Target, ADP-ribose pyrophosphatase from Paenibacillus: MIKEEQPHKYHVLARGVILTDNHLLVAHCIGMDNTFLPGGHVEFHESIRTSLYREINEELGLISEVGPYIGAVEAEHEDEGTYHQEINHIFITKLENADYRKNPESKESHLEFYWIPINEMDRHNLLPQPMRKIIENYINDVEGPFFESTFEEV

Starting antibody Fv: VH: EVKLEESGGGLVQAGGSMKLSCVASGFTFSDHLMNWVRQSPEKGLEWVAEIWRERSNYATHYAESVKGRFSISRDDSRSTVYLQMNNLRAEDTGIYYCTRMHPIGKDGEDYWGQGTSVTVSS VL: DIVLTQSPASLAVSPGQRATISCRPSESVLSDEIYFMNWFQQKPGQPPKLLIYAASKLESGVPARFTGSGSGTDFSLNIHPMEEDDIAMYFCQQSKLVHFTFGGGTKLEIK

Numbering is sequential along each chain. Antibody residues carry the prefix VH or VL, and unprefixed residues belong to the target.

The site centers on the target's N103–H110 loop and the following strand, L111–I116, with I30 alongside. Initially, CDR-H2 lies against this loop and strand, while CDR-H3, CDR-L1 and CDR-L3 gather around K107–H110. All structures and outcomes here are computed predictions of the interface, not measurements. Each step modifies the template, the best design so far.

Problem: In CDR-L1, VL D32 hydrogen-bonds to H110 near the like-charged E59. In CDR-L3, VL V98 rests on K107–S109 and makes a backbone hydrogen bond with K107. Does VL D32F/V98E strengthen, weaken or preserve predicted binding?

Solution: It weakens it greatly. The phenylalanine meets the target's F36 and L111, and the glutamate touches only K107. Losing both hydrogen bonds may outweigh any relief of charge repulsion.

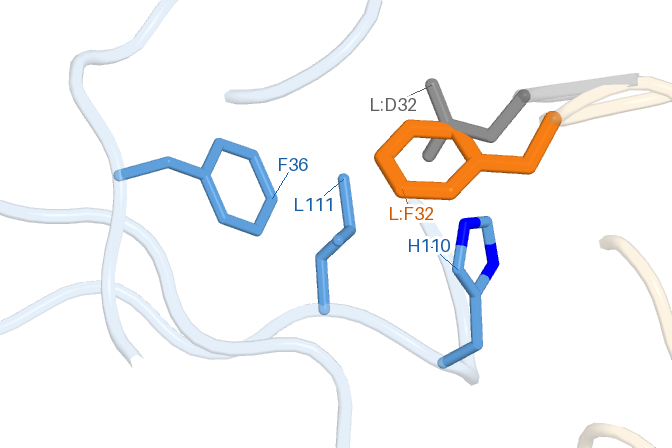
VL D32F near target F36, H110 and L111, with the old side chain gray, the new one orange and target residues blue. Dashes in these pictures mark polar contacts in a single prediction; only those that persist from model to model count as bonds in the text.

Problem: VH S56, in CDR-H2, only grazes E112. Is predicted binding preserved in VH S56F?

Solution: No, it is reduced. The ring reaches N103 and E112, but despite new contacts with E105, VH L33 and VH W52 both lose I30. The bulk probably shifts its neighbors.

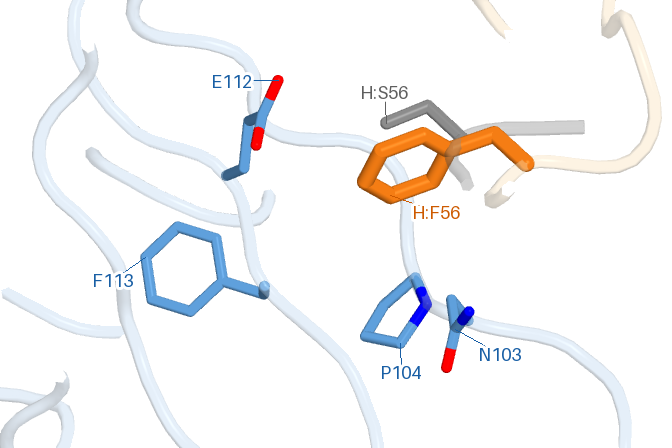
VH S56F with target N103, P104, E112 and F113.

Problem: In CDR-L3, the VL S95 backbone hydrogen-bonds to S109, and VL L97 brushes K107 and S109. Could VL S95T/L97T weaken the interaction?

Solution: Unlikely; it is predicted to stay similar. Both threonines keep these contacts, though VL V98 loses its bond with K107. Backbone bonds and glancing contacts probably demand little of a side chain. The template stands.

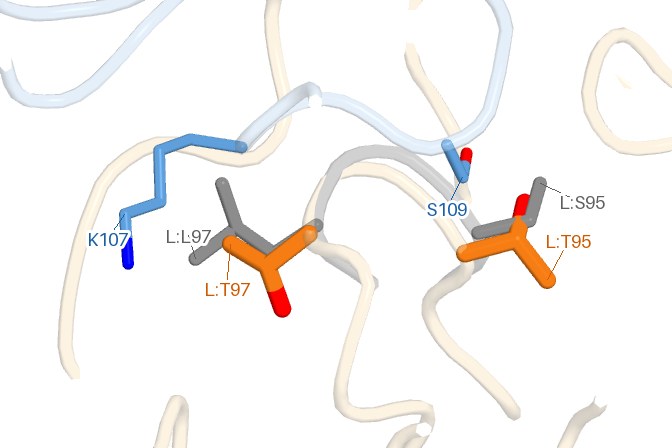
VL S95T/L97T beside target K107 and S109.

Problem: VH W52, in CDR-H2, lies against I30, S106, S109, L111 and E112, while VL F100, in CDR-L3, rests on S109. Is VH W52R/VL F100R a gain or a loss?

Solution: A predicted gain, and it becomes the template. VH R52 hydrogen-bonds to the backbone of E108, S109 and L111, whereas VL R100 hardly reaches S109. Arginine's several donors seem suited to the loop's carbonyls, though this step cannot separate the two replacements.

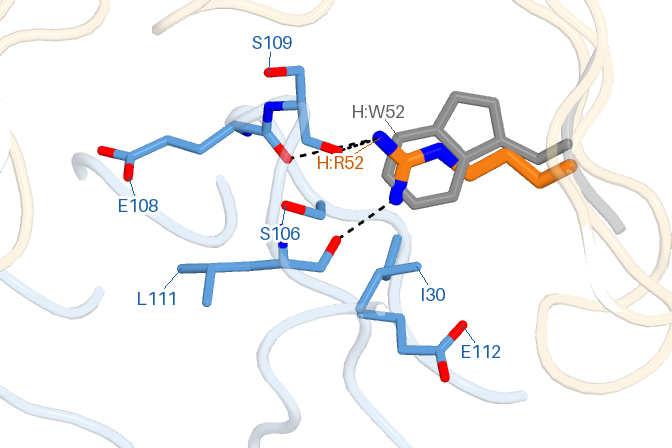
VH W52R among target I30, S106, E108, S109, L111 and E112.

Problem: VH R55, in CDR-H2, leans on and hydrogen-bonds to Y114, and its backbone bonds to N103. Is binding impaired by VH R55I?

Solution: No, the prediction is about level, and the template stays. Isoleucine keeps the packing and the backbone bond, so the hydrogen bond to Y114 appears dispensable.

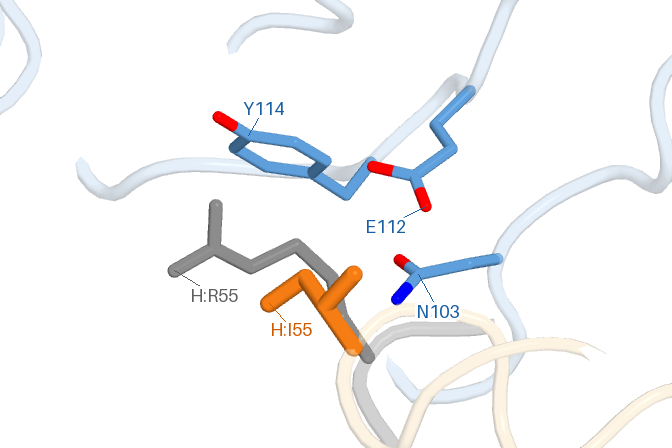
VH R55I near target N103, E112 and Y114.

Problem: VH R52 bonds to the backbone of E108, S109 and L111. Claim: VH R52G binds better than the template. Agree or disagree?

Solution: Disagree; it is predicted to bind far worse. Glycine makes no lasting contact, and VH R55 loses its bond to N103. This single replacement suggests that the arginine anchors CDR-H2.

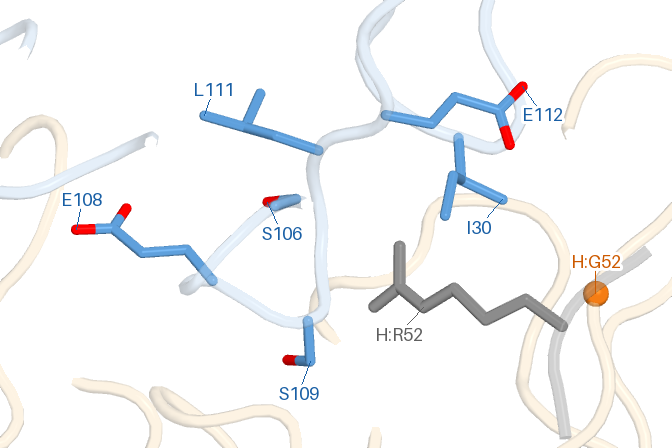
VH R52G with target I30, S106, E108, S109, L111 and E112.

Problem: VH R52 holds the loop backbone, and VL S31, in CDR-L1, hydrogen-bonds to E108. What is the best estimate for binding with VH R52T/VL S31R?

Solution: Much weaker, by this estimate. The complex cannot be placed reliably, so new contacts are unknown. Threonine is probably too short to replace the anchor, but VL R31 may also contribute.

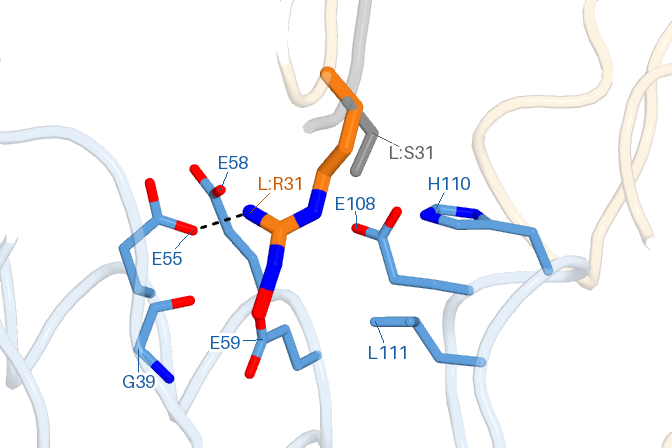
VL S31R with target G39, E55, E58, E59, E108, H110 and L111.

Problem: VH N57, in CDR-H2, now only skims K102 and N103. Is predicted binding preserved in VH N57D?

Solution: Preserved and improved, giving a new template. Aspartate hydrogen-bonds to N103. Its carboxylate is a good acceptor, and nearby K102 may favor the negative charge.

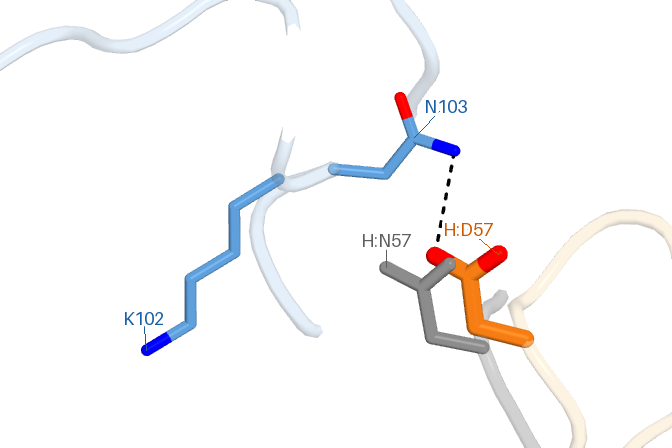
VH N57D beside target K102 and N103.

Problem: VH R52 bonds to the backbone of S109 and L111. VL E33, in CDR-L1, forms a salt bridge with K9 and rests on H41. Could VH R52T/VL E33K weaken the interaction?

Solution: Yes, severely, according to the prediction. Threonine finds no stable contact, the lysine keeps only H41, and VH P103 leaves the target. The missing anchor and a positive charge facing K9 are both plausible causes.

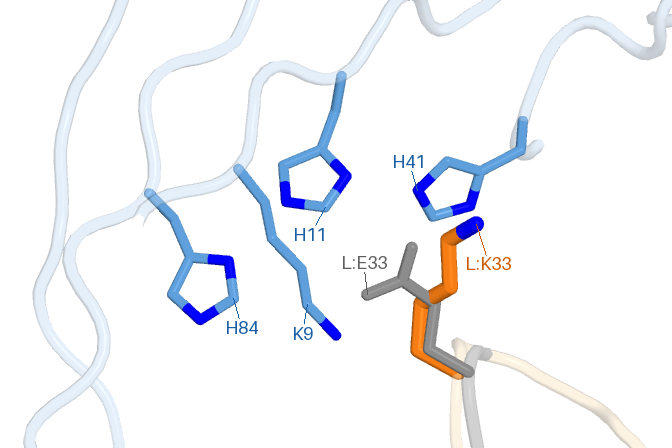
VL E33K with target K9, H11, H41 and H84.

Problem: VH R55 now hydrogen-bonds to H28 and leans on Y114, while VL F36, in CDR-L1, lies against H110. Is VH R55L/VL F36L a gain or a loss?

Solution: Seemingly a loss in predicted binding. VH L55 contacts N103 and E112, VL L36 scarcely reaches H110, and the hydrogen bond to H110 passes from VL D32 to VL S31. Since isoleucine was tolerated at VH 55, the missing aromatic ring is the likelier cause.

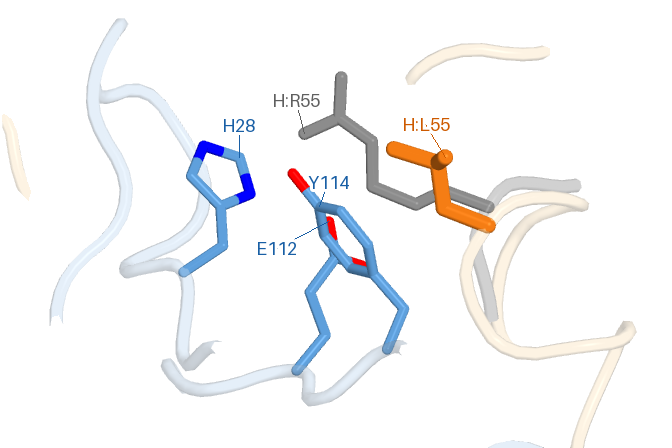
VH R55L near target H28, E112 and Y114.

Problem: VH S56 grazes E112, and VH P103, in CDR-H3, sits against I30, S109 and H110. Is binding impaired by VH S56V/P103T?

Solution: Not at all; it is predicted to be enhanced, and this becomes the template. Valine nestles against E112 and Y114, while threonine keeps only I30. New hydrogen bonds link VH K106 to the backbone of G31, and VH R55 to that of W115. Valine may fit where phenylalanine was too large, and removing proline may free CDR-H3, but neither is tested alone.

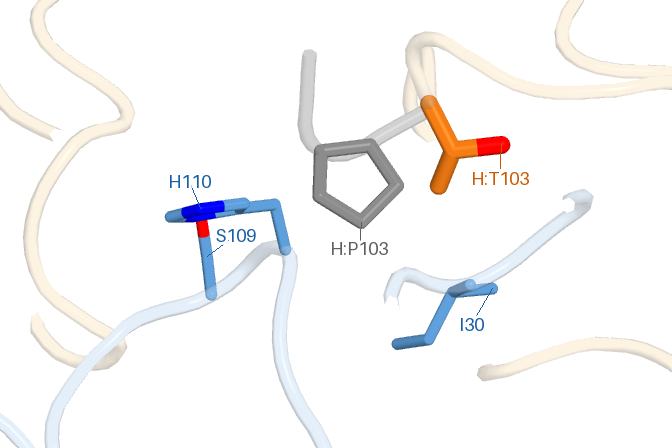
VH P103T with target I30, S109 and H110.

Problem: VH D57 hydrogen-bonds to both side chain and backbone of N103, and VH I104, in CDR-H3, touches C29. Claim: VH D57N/I104M binds better than the template. Agree or disagree?

Solution: Disagree; it is predicted to be about equal and is not kept. Asparagine retains one bond to N103, and methionine still touches C29. Aspartate's earlier advantage may depend on its surroundings, or methionine may offset its loss.

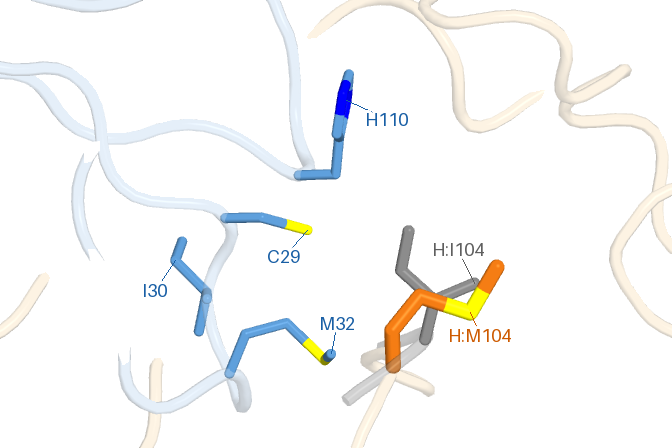
VH I104M near target C29, I30, M32 and H110.

Problem: VH R55 bonds to N103 and W115 and leans on Y114, and VH V56 covers E112 and Y114. Does VH R55G/V56T strengthen, weaken or preserve binding?

Solution: It preserves it, by this estimate, leaving the template unchanged. Glycine keeps the backbone bond to N103, and threonine, shaped like valine, keeps E112. The backbone at VH 55 seems to matter more than its side chain.

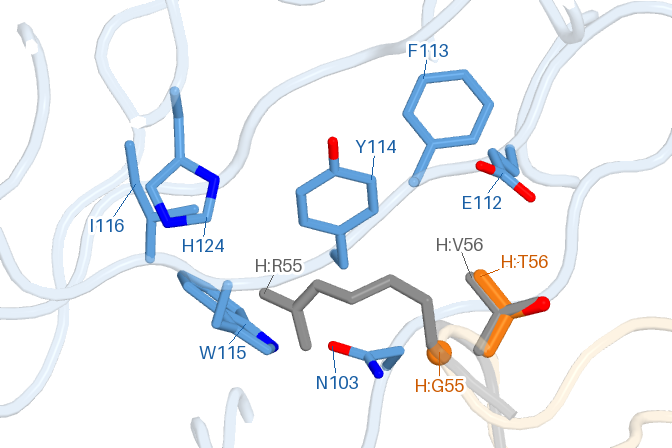
VH R55G/V56T with target N103, E112, F113, Y114, W115, I116 and H124.

Problem: VH L33, in CDR-H1, rests on I30, and VH R55 contacts N103, Y114 and W115. Is predicted binding preserved in VH L33F/R55D?

Solution: No, it is reduced. Phenylalanine keeps I30, but aspartate makes only faint contacts, without the backbone bond to N103, and VH V56 loses Y114. A negative charge near E112 may unsettle CDR-H2, although the phenylalanine could share the blame.

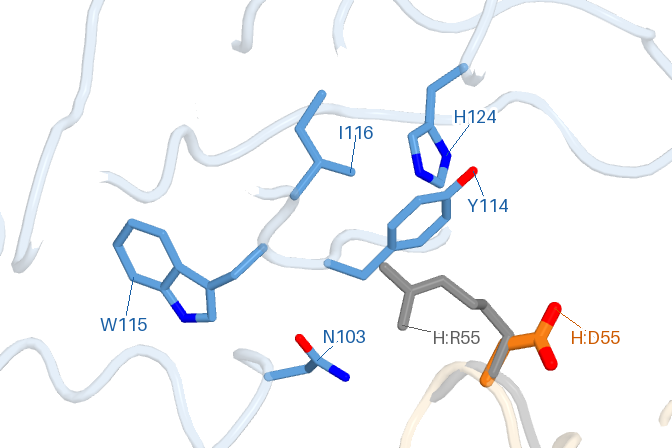
VH R55D with target N103, Y114, W115, I116 and H124.

Problem: VH L33 rests on I30, and VL D32 hydrogen-bonds to H110 near the acidic E59 and E108. Could VH L33Y/VL D32S weaken the interaction?

Solution: Unlikely; predicted binding stays similar, and the template is retained. Tyrosine keeps I30 and hydrogen-bonds to E112. Serine removes the repulsion but gives up the bond to H110, so gains and losses may cancel.

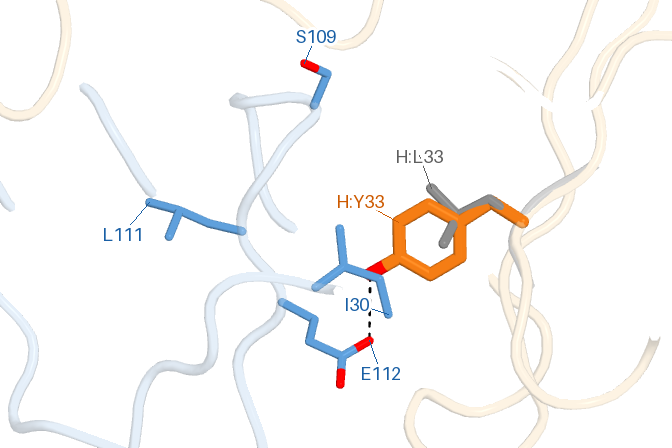
VH L33Y with target I30, S109, L111 and E112.

The best design carries VH W52R/S56V/N57D/P103T and VL F100R, and is predicted to bind far better than the start, with a confidently modelled interface.

Final sequence: VH: EVKLEESGGGLVQAGGSMKLSCVASGFTFSDHLMNWVRQSPEKGLEWVAEIRRERVDYATHYAESVKGRFSISRDDSRSTVYLQMNNLRAEDTGIYYCTRMHTIGKDGEDYWGQGTSVTVSS VL: DIVLTQSPASLAVSPGQRATISCRPSESVLSDEIYFMNWFQQKPGQPPKLLIYAASKLESGVPARFTGSGSGTDFSLNIHPMEEDDIAMYFCQQSKLVHRTFGGGTKLEIK

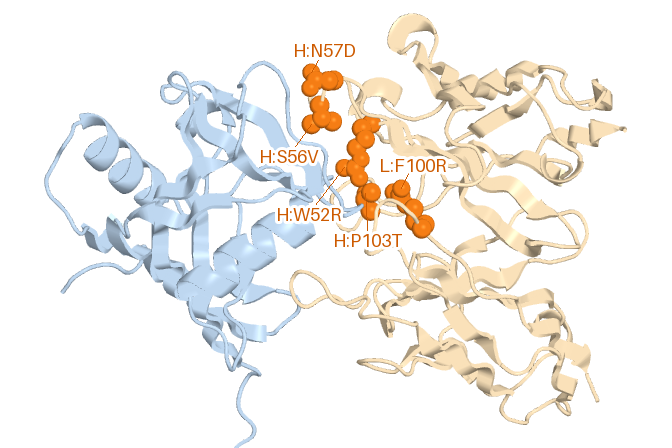
The final complex, with the target pale blue, the antibody pale orange and side chains that differ from the start as orange spheres.

The predictions favor, above all, arginine at VH 52, donating hydrogen bonds to the backbone of E108, S109 and L111. They also favor a compact, branched side chain at VH 56 against E112 and Y114, a hydrogen-bond acceptor at VH 57 for N103, and nonpolar contact with I30 from VH 33 and VH T103. VH 55 accepts very different side chains, while VL 95 and VL 97 tolerate threonine. The best design also keeps salt bridges from VH R53 to E112, VL E33 to K9 and VL K57 to E80, along with the ring of VL F36 on H110.

The predictions argue against shortening VH 52 or putting a bulky ring at VH 56. Less certainly, because these replacements came in pairs, they discourage an acid at VH 55, a positive charge at VL 31 or VL 33, loss of the ring at VL 36, and combining VL D32F with VL V98E.